# Reading mutations in a minibinder for an Immunity protein 30 domain

The target is a bacterial Immunity protein 30 domain-containing protein.

Target sequence: MKIEEEYQKIIDYCEQLDYSDLEAVFEYADKKVFGHSSELALIIMINCAIKQPKWLDDIMEHTELLLYYEGNKSIYDYILSKYKTITDKDVLCLLDEFLKILEKKYSKVNVKLERD

Starting minibinder: SERRRRLLIESYARYLESLIARGELEKAADAAEWIAEKIFPELRSVAERAIREGKEPREKAEEFIRALRAL

The predicted pose of the binder on its target:
């Protein structure tokens, strides 16, 4: 996928953020949603899950609504790309749940998302 | 923890408010039902009553936000 140099800049930015303070990450992501940058917020939460696996339940709670209502194919492809490189079983389980949420969302409009 | 619960409550309330501000009223009402189903089951009665009473999407969402913040 080479659609958007802009999208890769967003990914690069999010992957360089400090995720050590979970509540600060949640508040920052919320500001991005409020500022109409839901893709940025979702990429932040995905990176938070990868980098803070001890907090996966809290991360799921803070992400699933936004993912369902604001997630898109670009987010799906991003999750899938990380899913293929991650070895932590708990992180993989959470990413699988994220993929399922988007797969369910798109099936309602007759779009089948596939992981192949 | 109670602090994380408060953060989650406020996050959802502000998201619903942003949808209302953008005029996405049906989406806001639907998201409120989602929250009541998946996250805060203690709010199911609020969501169900609003539906039963035939409230408009804006009113459903606004009533839910008040109940959510009252948790």
């Amino acid at each position: 996928m080479k659609i958007e140099e802009e999208y890769q800049k967003i990914i690069d930015y999010c992957e360089q953020l400090d995720y050590s303070d979970l509540e600060a990450v949640f508040e920052y992501a919320d500001k991005k949603v409020f500022g109409h940058s839901s893709e940025l917020a979702l990429i932040i939460m995905i990176n938070c899950a990868i980098k803070q696996p001890k907090w996966l339940d809290d991360i799921m709670e803070h992400t699933e609504l936004l993912l369902y209502y604001e997630g898109n194919k670009s987010i799906y492809d991003y999750i899938l790309s990380k899913y293929k490189t991650i070895t932590d079983k708990d992180v993989l389980c959470l990413l699988d749940e994220f993929l399922k949420i988007l797969e369910k969302k798109y099936s309602k409009v007759n779009v089948k998302l596939e992981r192949d | 923890s109670e602090r994380r619960r408060r953060l989650l409550i406020e996050s959802y309330a502000r998201y619903l408010e942003s949808l209302i501000a953008r005029g996405e009223l049906e989406k806001a009402a639907d998201a409120a039902e989602w929250i009541a189903e998946k996250i805060f089951p203690e709010l199911r009665s609020v969501a169900e009553r609003a539906i039963r009473e035939g409230k408009e999407p804006r009113e459903k969402a606004e009533e839910f936000i008040r109940a959510l913040r009252a948790l």

All structures here are models, and every verdict on binding is a prediction computed from them, not a measurement.

## R3K and A32I

What happens when the starting binder, our first reference, takes R3K in helix 1 and A32I in helix 2?

Result: The modelled interface improves, and this mutant becomes the reference. Lys3 keeps the positive charge of arginine, along with its packing and salt bridge to the target's Glu23. Position 32 makes no lasting target contact before or after, and the binder's Asp30 loses a hydrogen bond to target Tyr69. These contacts do not explain the gain.

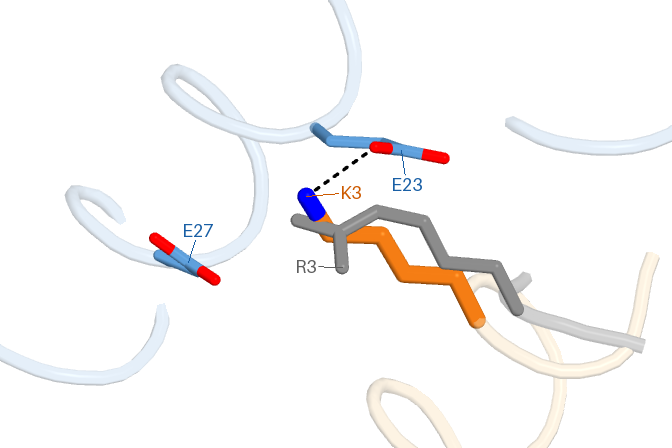
R3K near target Glu23 and Glu27, with the old side chain in gray, the new one in orange and target residues in blue. In every panel, a dashed line is a polar contact in that particular model; some don't hold up in repeat predictions, and the text doesn't count them.

## R4V and K27R

How does the binder fare with R4V in helix 1 and K27R in helix 2?

Result: It ranks far worse, with no reliable docking, so the reference stands. Arg4 forms salt bridges with the target's Glu23 and Asp58, which valine cannot do. Lys27 pairs with target Glu70, rests against Tyr69 and hydrogen-bonds to its backbone. Arginine preserves that charge but changes the geometry, so either mutation could be responsible.

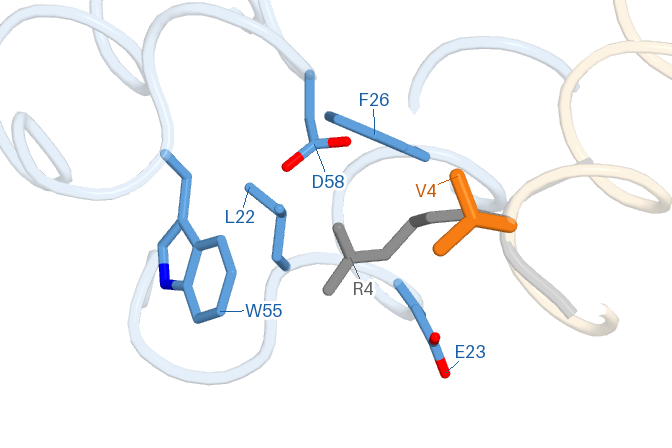
R4V laid onto the reference's pose, with target Glu23, Trp55 and Asp58 nearby.

## Y15F and I39L

What follows from two conservative swaps, Y15F in helix 1 and I39L in helix 2?

Result: Predicted binding is much worse, and both are dropped. The model cannot place this mutant with confidence. In the reference, Tyr15 lies among the target's Val33, Leu65, Leu66 and Tyr69 and hydrogen-bonds to Glu70, while Ile39 only grazes target Glu64. The missing tyrosine hydroxyl is the likelier cause, though it is not tested alone.

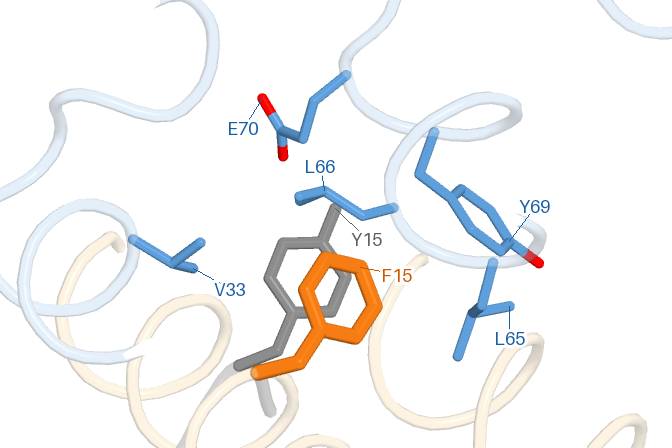
Y15F among target Val33, Leu65, Leu66, Tyr69 and Glu70.

## L8K and S11D

What do the charges introduced by L8K and S11D do on helix 1?

Result: They are predicted to be severely damaging, leave the pose uncertain and are discarded. Leu8 packs against the target's Glu61, and Ser11 hydrogen-bonds to target Asp30. An aspartate at position 11 would face a like charge, and lysine may replace leucine's compact nonpolar surface poorly.

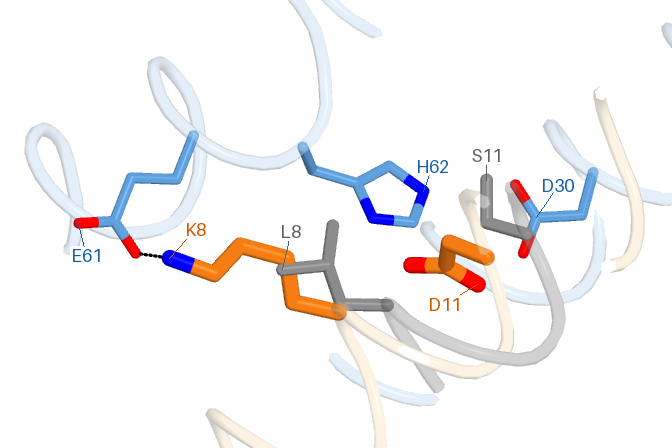
S11D and L8K beside target Asp30, Glu61 and His62.

## L7Q and A31Q

How does a glutamine in each helix, through L7Q and A31Q, affect the design?

Result: The mutant ranks far below the reference and is set aside, with no dependable binding mode. Leu7 rests on the target's Glu23 and Glu27, while Ala31 sits against target Tyr69 and makes a backbone hydrogen bond to it. Polar amides may suit these packing sites badly, and glutamine could also be too long for position 31.

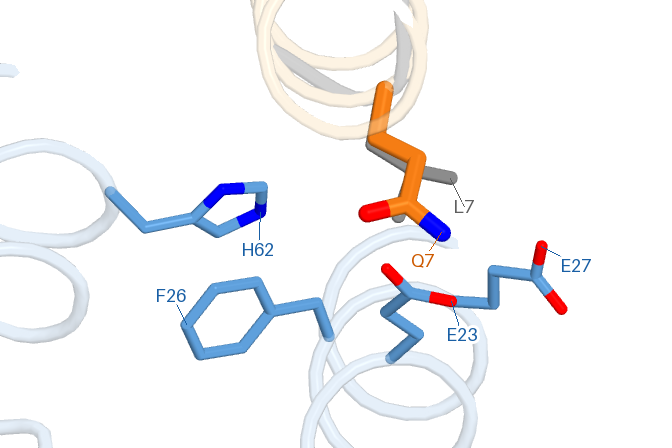
L7Q overlaid on the reference's pose, near target Glu23, Phe26 and Glu27.

## L19W and K27D

What is the effect of L19W in helix 1 together with K27D in helix 2?

Result: The modelled interface deteriorates sharply, no convincing pose emerges, and neither mutation is kept. K27D turns the salt-bridge partner of the target's Glu70 into a like charge, which probably repels it. Leu19 only brushes that same glutamate, but a bulky tryptophan might crowd the area.

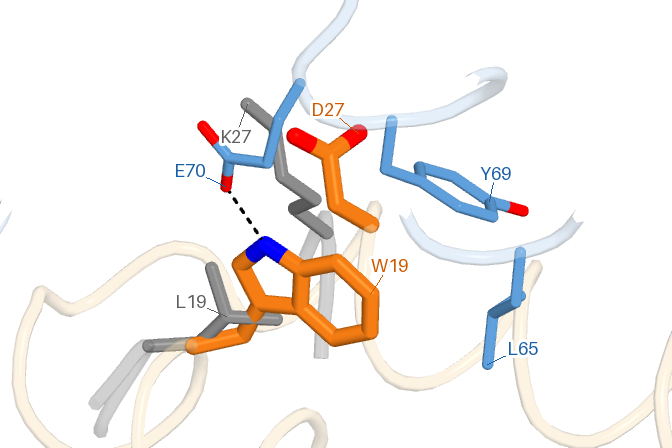
L19W and K27D with target Leu65, Tyr69 and Glu70.

## L7M and A31V

How do L7M in helix 1 and A31V in helix 2 compare with the reference?

Result: The mutant is predicted to bind better and becomes the new reference. Flexible Met7 keeps contact with the target's Glu23 and trades Glu27 for the ring of Phe26. Val31 loses the backbone hydrogen bond to target Tyr69 but packs on both Tyr69 and Leu65. The added nonpolar contact plausibly outweighs that loss and the binder's Arg4 no longer packing on Glu23, though the credit cannot be divided.

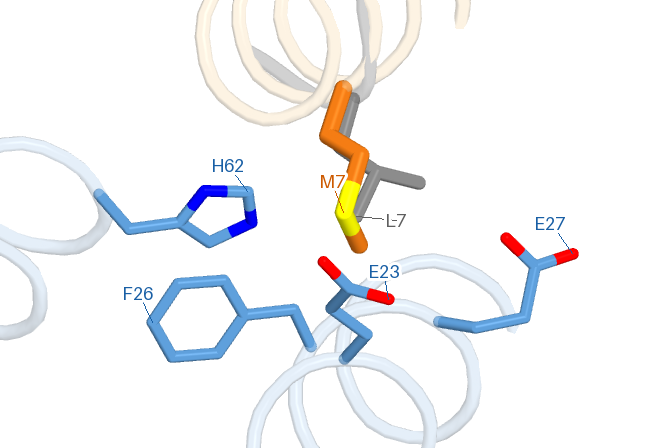
L7M next to target Glu23, Phe26 and Glu27.

## R4S and E17L

What comes of changing helix 1 with R4S and E17L?

Result: The pair is predicted to be tolerated, ranking about level, and the reference is unchanged. Ser4 gives up arginine's salt bridges to the target's Glu23 and Asp58 and its packing on Trp55, but hydrogen-bonds to Asp58. Leu17 settles against target Phe34, which glutamate hardly reached. A gain may offset a loss here; in any case, Arg4 is not indispensable.

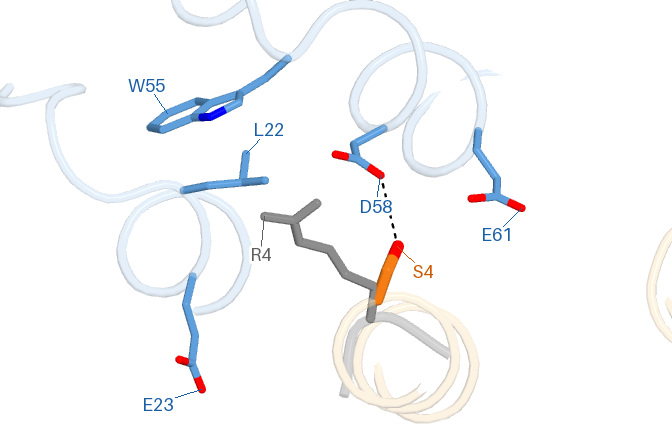
R4S near target Glu23, Trp55 and Asp58.

## L8F, R22L and I35L

Where do L8F and R22L in helix 1, plus I35L in helix 2, leave the design?

Result: It ranks worse, so none is adopted. Phe8 extends from the target's Glu61 to Phe26, Asp58 and His62, and Leu35 keeps isoleucine's contact with target Leu65. Leu22 still touches target His36 but cannot form the salt bridge to Glu70. The binder's Tyr12 gains a hydrogen bond to the Glu61 backbone, while Lys27 loses its bond to the Tyr69 backbone. The polar losses may outweigh the broader packing.

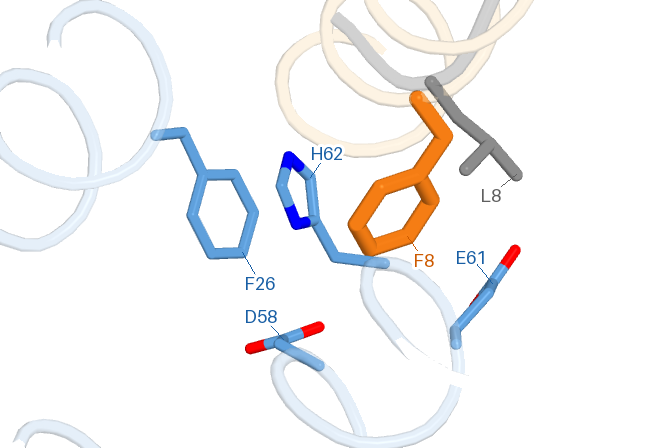
L8F among target Phe26, Asp58, Glu61 and His62.

## K3R, S11F and R22K

How does helix 1 respond to K3R, S11F and R22K?

Result: Predicted binding is essentially unchanged, and the reference stays. Arg3 engages the target's Glu23 just as lysine does. Phe11 exchanges serine's hydrogen bond for packing on target Asp30, Val33, Phe34 and Leu66, a largely nonpolar patch suited to a ring. However, Lys22 loses arginine's contacts with target His36 and Glu70, and the binder's Tyr15 and Lys27 shed some of theirs. These effects may cancel.

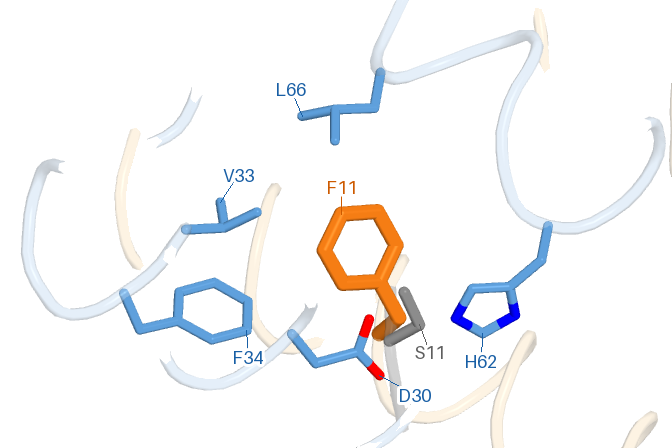
S11F with target Asp30, Val33, Phe34 and Leu66.

## M7K and R22E

What if helix 1 carries M7K and R22E?

Result: The modelled interface deteriorates, and the mutant is rejected. Lys7 forms a salt bridge with the target's Glu27 but abandons the packing on Glu23 and Phe26, and the binder's Lys3 loses Glu23 too. Glu22 hydrogen-bonds to target His36 but forfeits the salt bridge with Glu70. The new polar contacts seem not to repay what they displace.

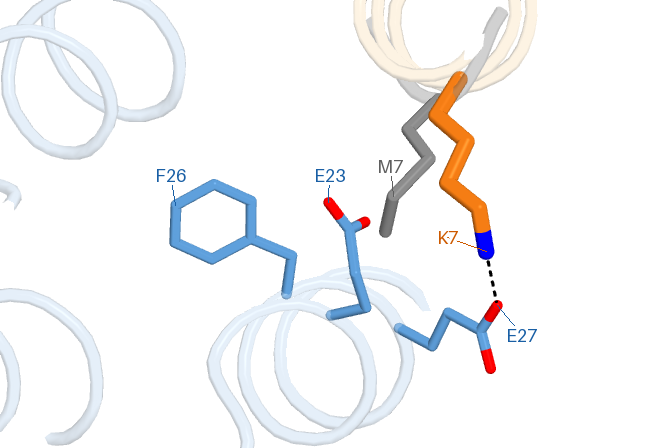
M7K beside target Glu23, Phe26 and Glu27.

## S11I, Y12K and K27Y

How do S11I and Y12K in helix 1 fare alongside K27Y in helix 2?

Result: This mutant ranks much worse, its placement is unreliable, and it goes no further. Ile11 cannot make serine's hydrogen bond to the target's Asp30. Lys12 puts a charge where tyrosine covers nonpolar target Leu65, and Tyr27 removes the charge that pairs with target Glu70. Any of these could contribute.

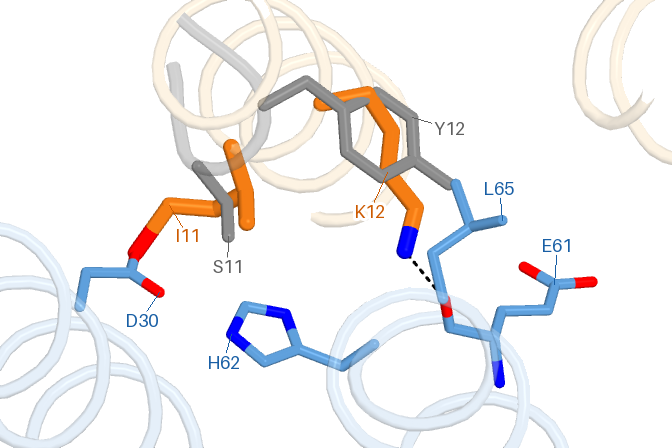
S11I and Y12K near target Asp30, Glu61, His62 and Leu65.

## S11F, I39T and A47V

What happens when S11F in helix 1 joins I39T in helix 2 and A47V in helix 3?

Result: The combination is predicted to be advantageous and becomes the reference. Phe11 again replaces the hydrogen bond to the target's Asp30 with packing on Asp30, Val33, Phe34 and Leu66. The binder's Arg4 and Met7 gain contacts, while Tyr15 and Arg22 lose some. Positions 39 and 47 have no stable target contact in either form. Phe11 is the most visible explanation, but its earlier mutant only drew level, so the accompanying mutations may matter.

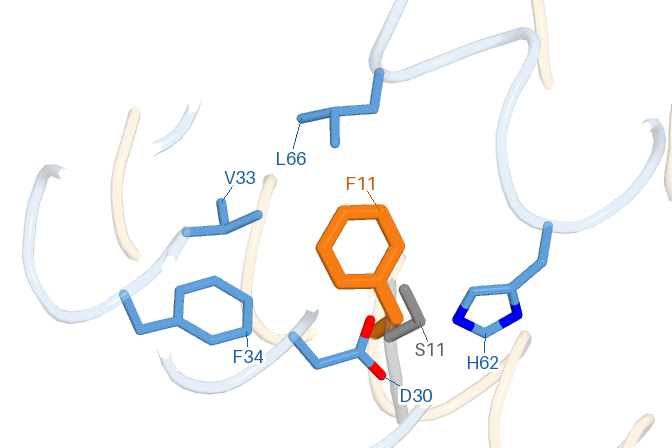
S11F against target Asp30, Val33, Phe34 and Leu66.

## L8Y, K27I and V31I

What is the outcome of L8Y in helix 1 with K27I and V31I in helix 2?

Result: The mutant is predicted to bind far worse, lacks a trustworthy pose and is discarded. Ile27 cannot form the salt bridge to the target's Glu70. The other mutations enlarge side chains that already touch the target, Leu8 on Glu61 and His62 and Val31 on Leu65 and Tyr69, so crowding is also possible.

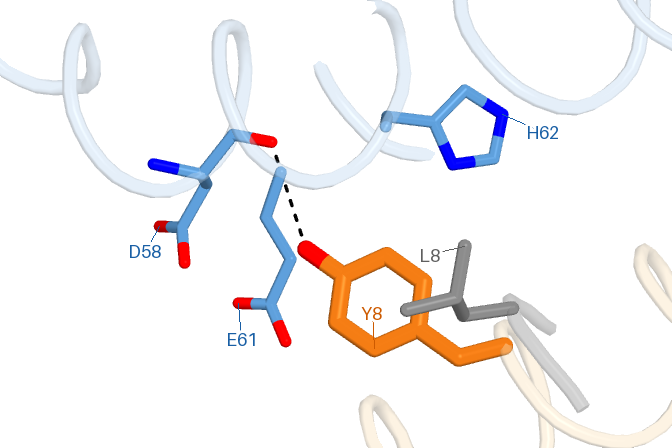
L8Y near target Asp58, Glu61 and His62.

## S1F, Y15F and K27R

How does S1F, in the binder's opening loop, combine with Y15F in helix 1 and K27R in helix 2?

Result: The modelled interface deteriorates greatly, and the reference is retained. Ser1 scarcely reaches the target's Glu23, and Phe1 finds no regular partner. Phe15 keeps its packing and adds target Tyr69, but loses the hydrogen bond to Glu70. Arg27 bonds to the Tyr69 backbone yet makes no salt bridge with Glu70, and the binder's Trp34 slips off Tyr69. Losing both polar links to Glu70 is a plausible cause.

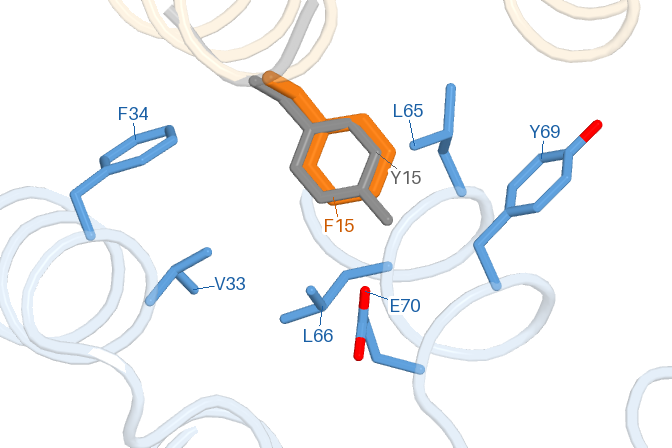
Y15F among target Phe34, Leu65, Tyr69 and Glu70.

## R22K and W34E

What do R22K in helix 1 and W34E in helix 2 bring?

Result: The mutant ranks worse and is not kept. Arg22 now makes only marginal contact with the target's Glu70, so little is lost when lysine makes none. Trp34 spreads across target Glu64, Leu65, Tyr68 and Tyr69, whereas glutamate merely skims Leu65 and Tyr69. Losing that broad aromatic surface probably explains the decline.

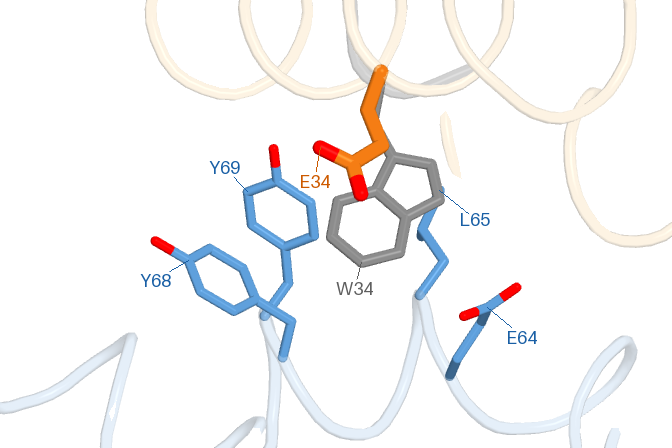
W34E with target Glu64, Leu65, Tyr68 and Tyr69.

## The resulting design and what the target favors

The best design carries R3K, L7M, S11F, A31V, A32I, I39T and A47V. It ranks far better than the start, and its interface is predicted with confidence.

Final sequence: SEKRRRMLIEFYARYLESLIARGELEKAADVIEWIAEKTFPELRSVVERAIREGKEPREKAEEFIRALRAL

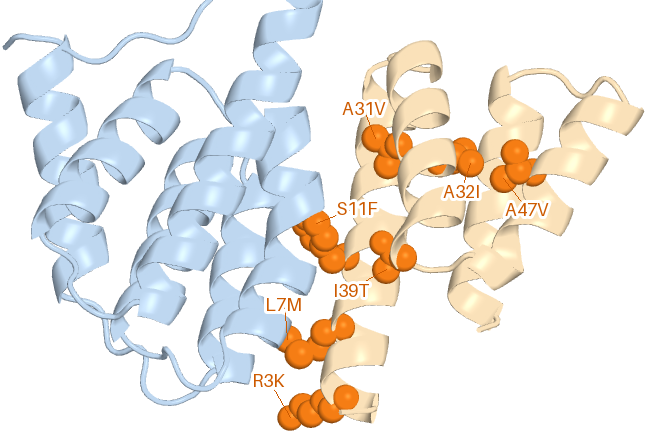
The final complex, with the target in pale blue, the binder in pale orange and side chains that differ from the start as orange spheres.

The predictions favor nonpolar and aromatic side chains along binder helices 1 and 2. Met7 reaches the target's Phe26, Leu8 rests on Glu61 and His62, and Phe11 covers the patch formed by Val33, Phe34 and Leu66. The binder's Tyr12, Tyr15, Val31, Trp34 and Ile35 surround target Leu65, with Val31 and Trp34 also holding Tyr69.

They also favor specific partners for the target's acids. The binder's Tyr15 and Lys27 both engage Glu70, and every mutant altering either ranks far worse, although each carries other mutations too. Lysine or arginine at binder position 3 pairs with target Glu23. Arg4 bridges to Glu23 and Asp58, but serine is tolerated there alongside E17L.

On the same predicted evidence, avoid polar or charged replacements at binder positions 7, 8, 12, 31 and 34, larger rings at position 8, and acids facing the target's Asp30 or Glu70. Extra packing appears most useful when the hydrogen bond and salt bridge to Glu70 stay intact.